Q: The target is an S1 motif domain-containing protein from Bacteroidota, possibly just one domain of it.

Target sequence: MSFKIVGTAKYMDLGTGFWGIVSDDGNEYLPMPMPDQLKLDGHKVECKAVKIDAMNMFMWGEPVRIVSFKTLNP

Starting antibody Fv, each chain numbered sequentially: VH: EVQLLESGGDLIQPGGSLRLSCAASGVTVSKYPMSWVRQAPGKGLEWVSIINKYGNILYADSVKGRFTISRDNSKNTLYLQMHSLRAEDTAVYYCARVDRYFSFEVWGKGTTVTVSS VL: DIVMTQSPSFLSASVGDRVTITCRASQGIRDKLAWYQQKPGKAPKLLIQAANILHSGVPSRFSGSGSGTEFTLTISSLQPEDFATYYCQQAYEPPYTFGQGTKVEIK

Predicted structure:
């Protein structure tokens, strides 16, 4: 059920504004919510996620829940 | 080069059903958010529904429970299934490709739905 | 729902005139606004996105400005092909709502 995401945290200045993750292979994910520790625009992230069936009011990305993440170098 | 062509509009009685089609060329509909927008005779524009490339869907409150947006990727076609049609659904229906700014970037030519006794 | 109100609803102008159309949002929408042109019997055509970004292929006489709740579309020198109805649309949150339109006619 869970899967690994390796990519970049991005703040998306679209609509009302939201945090996303763009994976290295080009997929777009919408964490609902984005963990505060990952809210660093342009920073690399490595996390595990599950896809969720949630209403996506931003219409960007695939809704996911972040279940764990690595804190990468300071 | 990108073209969207709607079809399926008709004259129908209240309570009836119709399915609108939007055939696309020069663009793959599964790779972009796609939307239906309608315009009643002599009136302004009203957003109806949107589907994104991940299959997330939103509807205007006026059509929730009565209309269903979908797409068939093998036919590169967007659909709007309409049930329980009302007089106030009378409009030209446009399909549109949605850009990253949630503007309606490419529009079809429209198909006319008339709901009348 | 965010209500978009355009003014004026109707505008009479001559070729060569500077034309300004205003769009007001019922709440702040930052710069999330688009402008469209529609001629009779035709689909709308996107002119401006993100309040001030000119869409590809749109003449430079069109420009947009504003943020928050108040936005303007300006045509610096009106041309014969610019007689049309203009709509604003907020792209801030669903439902994506449009202004009621501004019809620009020849004087």
């Amino acid at each position: 059920m869970s899967f690994k995401i390796v990519g970049t945290a991005k703040y998306m200045d679209l609509g009302t504004g939201f945090w996303g993750i763009v994976s290295d292979d080009g997929n777009e994910y919408l964490p609902m919510p984005m963990p505060d520790q990952l809210k660093l625009d342009g920073h690399k992230v490595e996390c595990k996620a599950v896809k969720i069936d949630a209403m996506n009011m931003f219409m960007w990305g695939e809704p996911v829940r972040i279940v764990s993440f690595k804190t990468l170098n300071p | 080069e990108v073209q969207l062509l709607e079809s399926g509009g008709d004259l129908i009685q209240p309570g009836g059903s119709l399915r609108l089609s939007c055939a696309a060329s020069g663009v793959t509909v599964s790779k972009y958010p796609m939307s239906w927008v309608r315009q009643a005779p002599g009136k302004g524009l009203e957003w109806v529904s949107i589907i994104n490339k991940y299959g997330n869907i939103l509807y205007a409150d006026s059509v929730k429970g009565r209309f269903t947006i979908s797409r068939d990727n093998s036919k590169n076609t967007l659909y709007l299934q309409m049930h329980s049609l009302r007089a106030e659904d009378t409009a030209v229906y446009y399909c549109a490709r949605v850009d990253r700014y949630f503007s309606f970037e490419v529009w079809g030519k429209g198909t006319t739905v008339t709901v009348s006794s | 729902d965010i209500v978009m109100t355009q003014s004026p609803s109707f505008l009479s102008a001559s070729v060569g005139d500077r034309v300004t159309i205003t769009c007001r949002a019922s709440q702040g929408i930052r710069d999330k606004l688009a402008w469209y042109q529609q001629k009779p019997g035709k689909a709308p055509k996107l002119l401006i996105q993100a309040a001030n970004i000119l869409h590809s292929g749109v003449p430079s006489r069109f420009s947009g400005s504003g943020s928050g709740t108040e936005f303007t579309l300006t045509i610096s020198s009106l041309q014969p092909e610019d007689f049309a109805t203009y709509y604003c649309q907020q792209a801030y949150e669903p439902p994506y709502t449009f202004g009621q339109g501004t019809k620009v006619e020849i004087k």

All structures and outcomes here are computed predictions, not assay results.

Q: H: marks heavy-chain residues, L: light-chain residues, and no prefix the target's. In CDR-H2, H:Y54 hydrogen-bonds to E28 and H:N56 to N56; in CDR-L1, L:R30 salt-bridges D13. What would you expect from H:Y54M, H:N56K and L:R30P?

A: Expect much weaker predicted binding. No reliable pose emerges, perhaps because several polar anchors go at once.

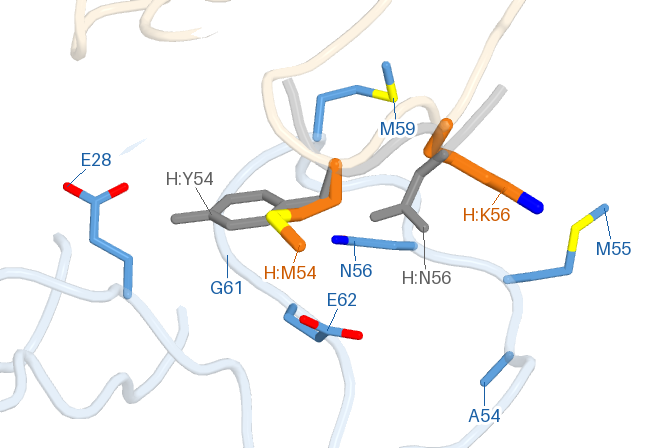
H:N56K and H:Y54M near E28, N56 and M59, with old side chains gray, new ones orange and target residues blue. In every panel, a dashed line is a polar contact in that particular model; the text counts only contacts that most of the models share.

Q: H:L58 in CDR-H2 rests against M55, M57 and M59. In CDR-L3, L:Y92 lies on G15 and T16, and L:Y96 grazes M57 and M59. Are H:L58I, L:Y92R and L:Y96G worth keeping?

A: No, predicted binding falls sharply. The pose is uncertain; removing two aromatic rings and reshaping the leucine may spoil the fit.

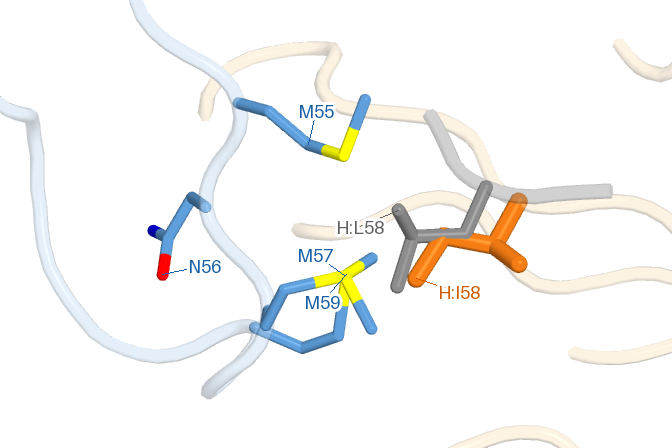
H:L58I beside M55, M57 and M59.

Q: H:R100 and H:Y101 in CDR-H3 brush L14, while L:K32 in CDR-L1 salt-bridges D13. Do H:R100L, H:Y101H and L:K32H help or hurt?

A: They hurt predicted binding. L:H32 bonds to G15's backbone but loses D13, and hydrogen bonds to T16 disappear. Histidine, shorter and mostly neutral, is probably a poor substitute for lysine here.

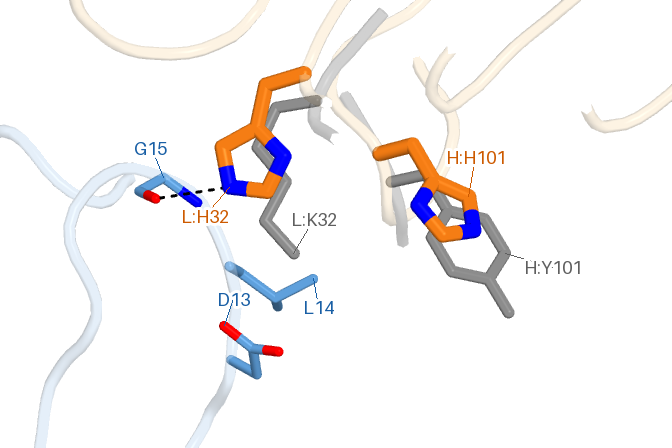
L:K32H and H:Y101H with D13, L14 and G15.

Q: H:N56 bonds to N56, H:R100 skims L14, and H:F102 in CDR-H3 leans on M59. What follows from H:N56K, H:R100F and H:F102W?

A: Binding is predicted to weaken. H:K56 salt-bridges D53 and H:F100 meets M12 and L14, but the N56 bond goes and H:L58 loses M55 and M57. Those losses may outweigh the gains.

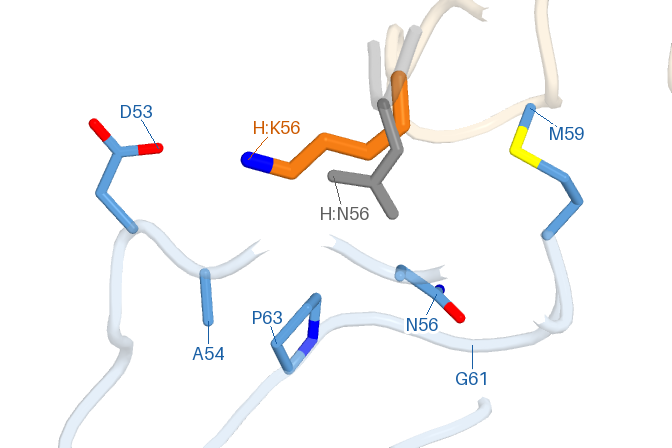
H:N56K near D53, N56 and P63.

Q: H:I57 in CDR-H2 grazes M59, H:F102 presses against it, and L:A91 in CDR-L3 brushes G15. Would you keep H:I57T, H:F102M and L:A91N?

A: Yes, predicted binding improves, making this the baseline. Flexible methionine might fit M59 better, but the contacts hardly change and don't explain the gain.

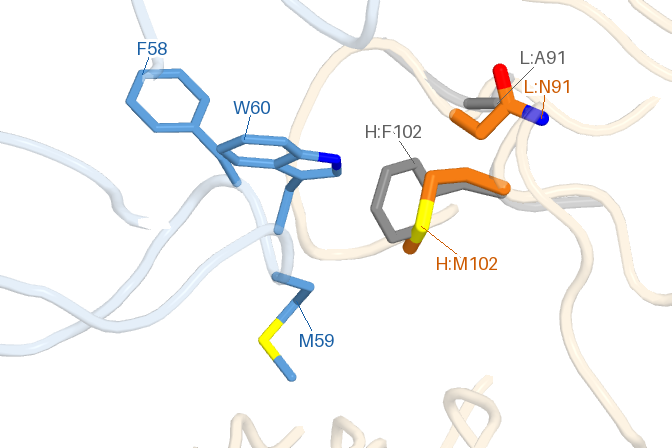
H:F102M and L:A91N, with F58, M59 and W60.

Q: H:M102 contacts M59, L:K32 holds D13, and L:E93 in CDR-L3 skims T16. Do H:M102F, L:K32M and L:E93T help or hurt?

A: They hurt, in the prediction. H:F102 still meets M59, but L:M32 retains only L14. Uncharged methionine cannot salt-bridge D13, a plausible cause.

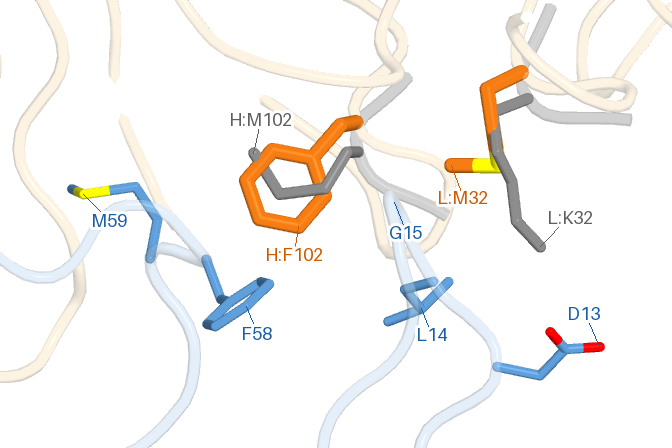
L:K32M and H:M102F with D13, L14 and M59.

Q: L:R30 pairs with D13 and hydrogen-bonds to G15's backbone. What would L:R30Y alone do?

A: Expect a large loss of computed binding. The tyrosine finds no stable contact, suggesting this acidic loop needs arginine's charge and reach.

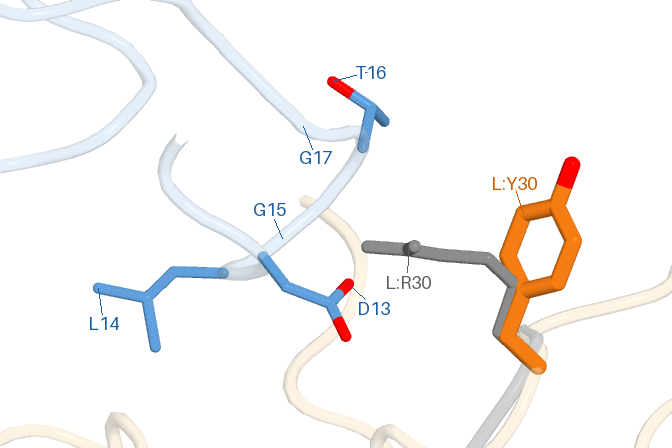
L:R30Y beside D13, G15 and T16.

Q: H:N52 in CDR-H2 lies against M59 and hydrogen-bonds to its backbone. Is H:N52F worth adopting?

A: No, predicted binding drops steeply, with no dependable pose. Phenylalanine cannot make that bond and may crowd the site.

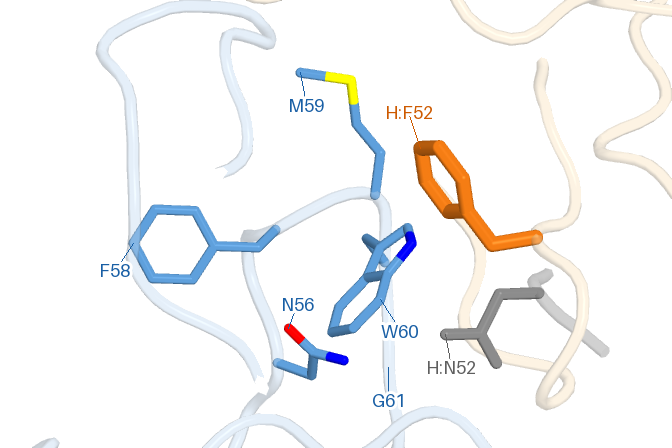
H:N52F near N56, M59 and G61.

Q: H:P33 in CDR-H1 has no consistent target contact. Does H:P33R help or hurt?

A: It helps predicted binding and joins the baseline. The arginine settles against M59, though H:M102 loses that contact. Its length probably spans a gap proline cannot.

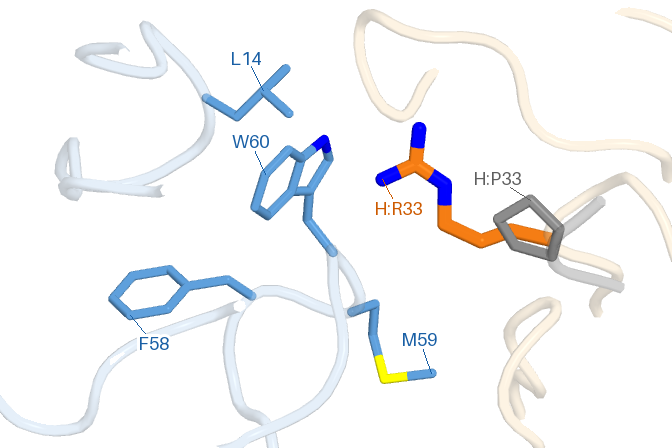
H:P33R near F58, M59 and W60.

Q: H:T57 grazes M59, L:N91 brushes G15, and L:D31 in CDR-L1 sits near the similarly charged D13. What about H:T57I, L:D31N and L:N91A?

A: Expect roughly unchanged modelled binding, so the baseline stands. The charge clash goes and H:R33 trades packing on M59 for a backbone bond, without net benefit. H:57 and L:91 appear tolerant.

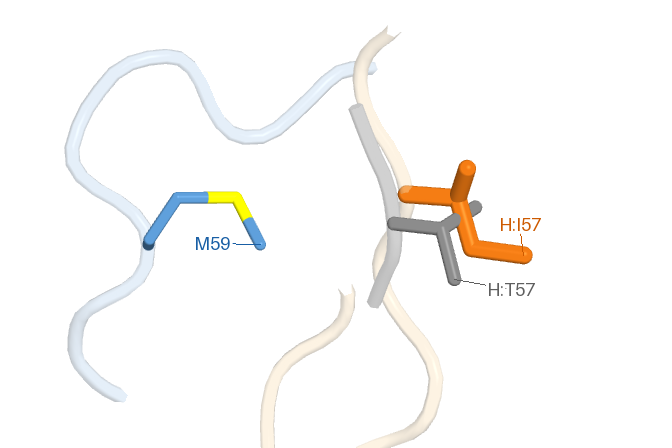
H:T57I beside M59.

Q: H:N52 bonds to M59's backbone and L:K32 to D13. Would H:N52W with L:K32H be worth keeping?

A: No, predicted binding is far weaker and the pose unresolved. Disturbing anchors on both target loops may be responsible.

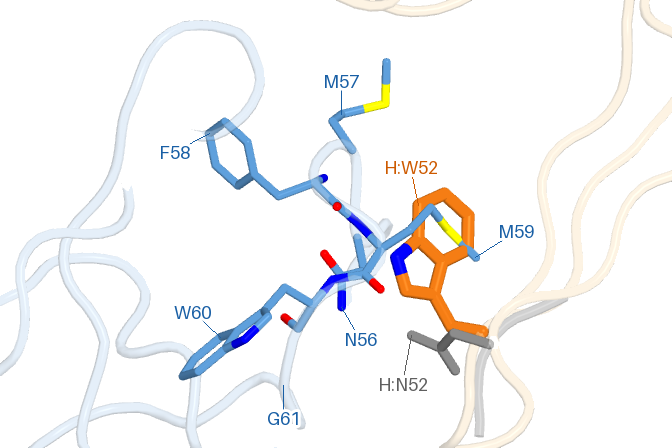
H:N52W, overlaid on the earlier design's pose, near N56, M59 and G61.

Q: H:L58 nestles among M55, M57 and M59, and L:Y96 skims the latter two. Do H:L58H and L:Y96H help or hurt?

A: They badly hurt predicted binding. H:H58 only grazes M55 and M59, and L:H96 loses touch. Polar histidine likely suits this greasy patch poorly.

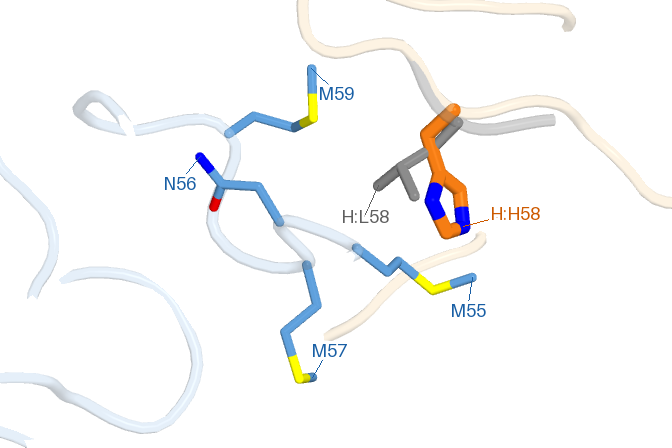
H:L58H with M55, M57 and M59.

Q: H:R33 rests on M59, H:N56 bonds to N56, and L:Y92 covers G15 and T16. What would you expect from H:R33S, H:N56G and L:Y92N?

A: Expect weaker predicted binding. H:S33 and H:G56 merely brush M59, and L:N92 keeps only G15. The smaller residues seem to leave too much surface uncovered.

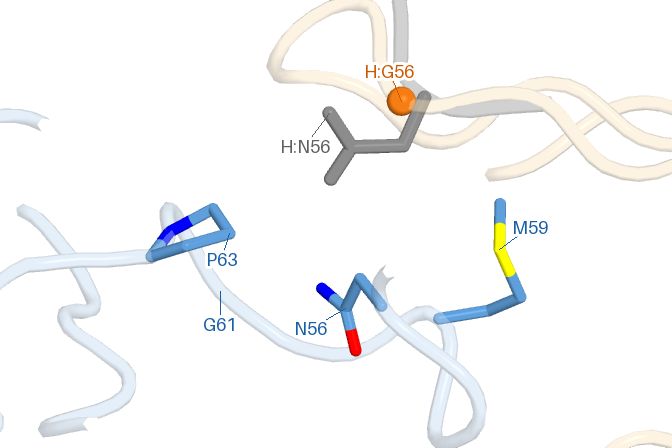
H:N56G near N56, M59 and G61.

Q: H:N52 grips M59's backbone, and L:R30 pairs with D13. Should H:N52I and L:R30Q stay?

A: No, computed binding declines greatly. H:I52 meets M59 without hydrogen-bonding, and L:Q30 forms no salt bridge. H:R33 picks up a bond to M59's backbone, which apparently cannot compensate.

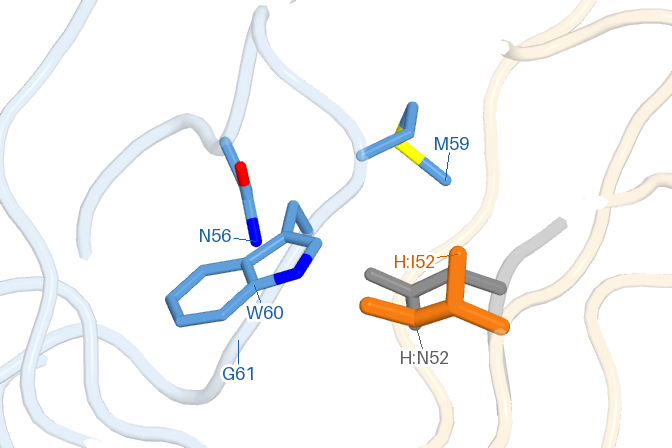
H:N52I beside N56, M59 and W60.

Q: H:R100 only skims L14, and L:Y96 grazes M57 and M59. Do H:R100L and L:Y96W help or hurt?

A: They help predicted binding and enter the baseline. H:L100 and H:Y101 now press on L14, H:M102 regains M59, and H:R33 bonds to M59's backbone; L:W96 stays peripheral. Hydrophobic cover for L14 may contribute, but H:R100L was also in the unfavorable third round, so neither swap earns sole credit.

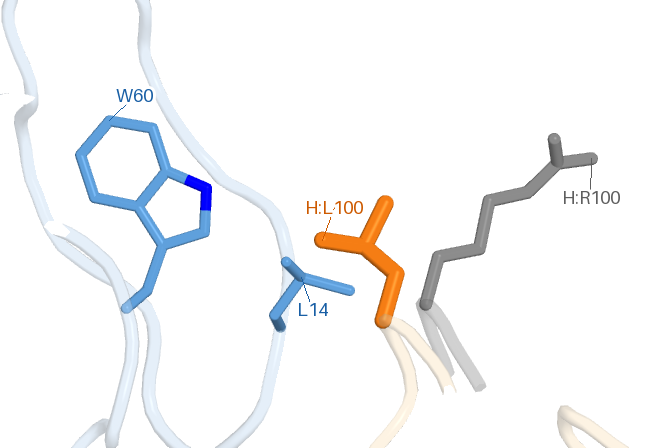
H:R100L near L14 and W60.

Q: H:Y54 bonds to E28's backbone and lies on G61 and E62, while L:N52 in CDR-L2 makes no lasting contact. What would H:Y54F and L:N52G do?

A: Expect about the same predicted binding; the baseline stays. The ring retains G61 and E62 without the bond, so the hydroxyl seems dispensable.

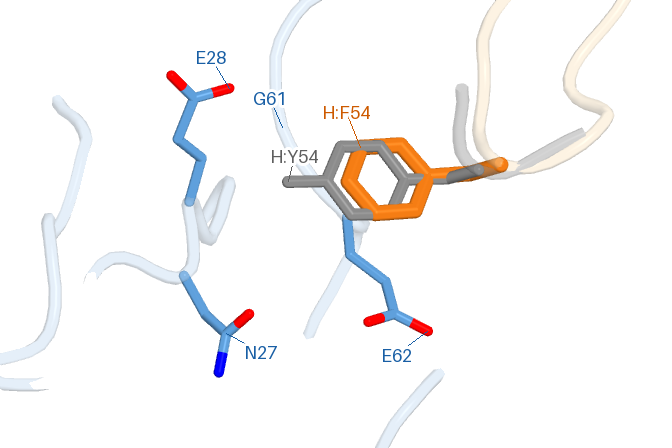
H:Y54F with E28, G61 and E62.

Q: Is H:Y54F, at that same site, worth adopting with H:F104L in CDR-H3 and L:A51K in CDR-L2, where neither residue steadily touches the target?

A: Not especially; predicted binding barely moves, and the baseline holds. H:F54 packs as before, and the other two remain out of contact.

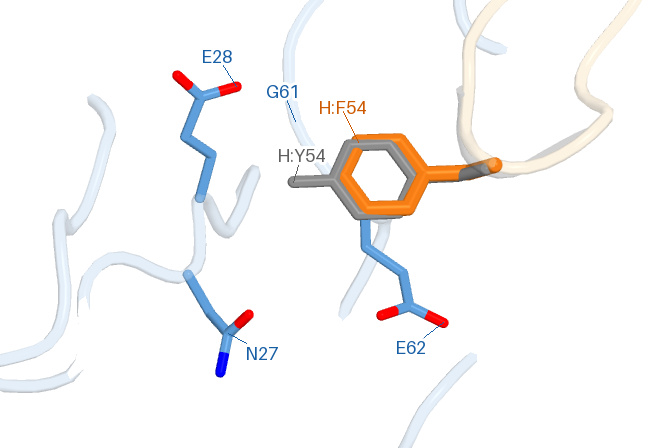
H:Y54F near N27, E28, G61 and E62.

Q: In CDR-H2, H:I50 contacts M59 and H:L58 all three neighboring methionines. Do H:I50L and H:L58W help or hurt?

A: They hurt predicted binding severely. H:L50 keeps M59, but H:W58 trades M55 and M57 for N56, and H:N52 and H:R33 lose their bonds to M59. The bulky ring may displace the loop.

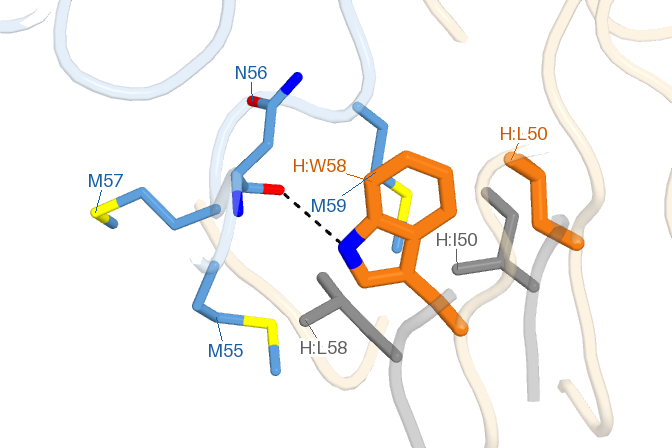
H:L58W and H:I50L with M55, N56, M57 and M59.

Q: Which design is best overall?

A: The baseline from round fifteen, carrying H:P33R, H:I57T, H:R100L, H:F102M, L:A91N and L:Y96W. Its modelled interface is confident, and its predicted binding far exceeds the start's.

Final sequence: VH: EVQLLESGGDLIQPGGSLRLSCAASGVTVSKYRMSWVRQAPGKGLEWVSIINKYGNTLYADSVKGRFTISRDNSKNTLYLQMHSLRAEDTAVYYCARVDLYMSFEVWGKGTTVTVSS VL: DIVMTQSPSFLSASVGDRVTITCRASQGIRDKLAWYQQKPGKAPKLLIQAANILHSGVPSRFSGSGSGTEFTLTISSLQPEDFATYYCQQNYEPPWTFGQGTKVEIK

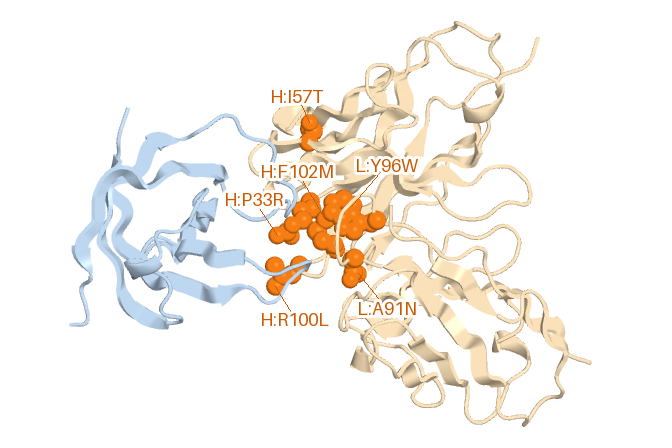
The final complex, target pale blue and binder pale orange, with side chains that differ from the start as orange spheres.

Q: What does this target want from a binder?

A: The predictions favor holding two loops. Around M59, they favor arginine at H:33 and asparagine at H:52 bonding to the backbone, with H:I50, H:L58, H:M102 and L:P94 against the methionines and H:N56 pairing with N56. On the other loop, they favor positive charges at L:30 and L:32 for D13, L:Y92 over G15 and T16, and H:L100 and H:Y101 on L14. At the edge, H:K53 pairs with E28, and either tyrosine or phenylalanine serves at H:54.

They disfavor removing the charges facing D13, putting hydrophobic bulk at H:52, and making H:58 polar or larger. The evidence is clearest for H:33, H:52 and L:30, where swaps were tried alone.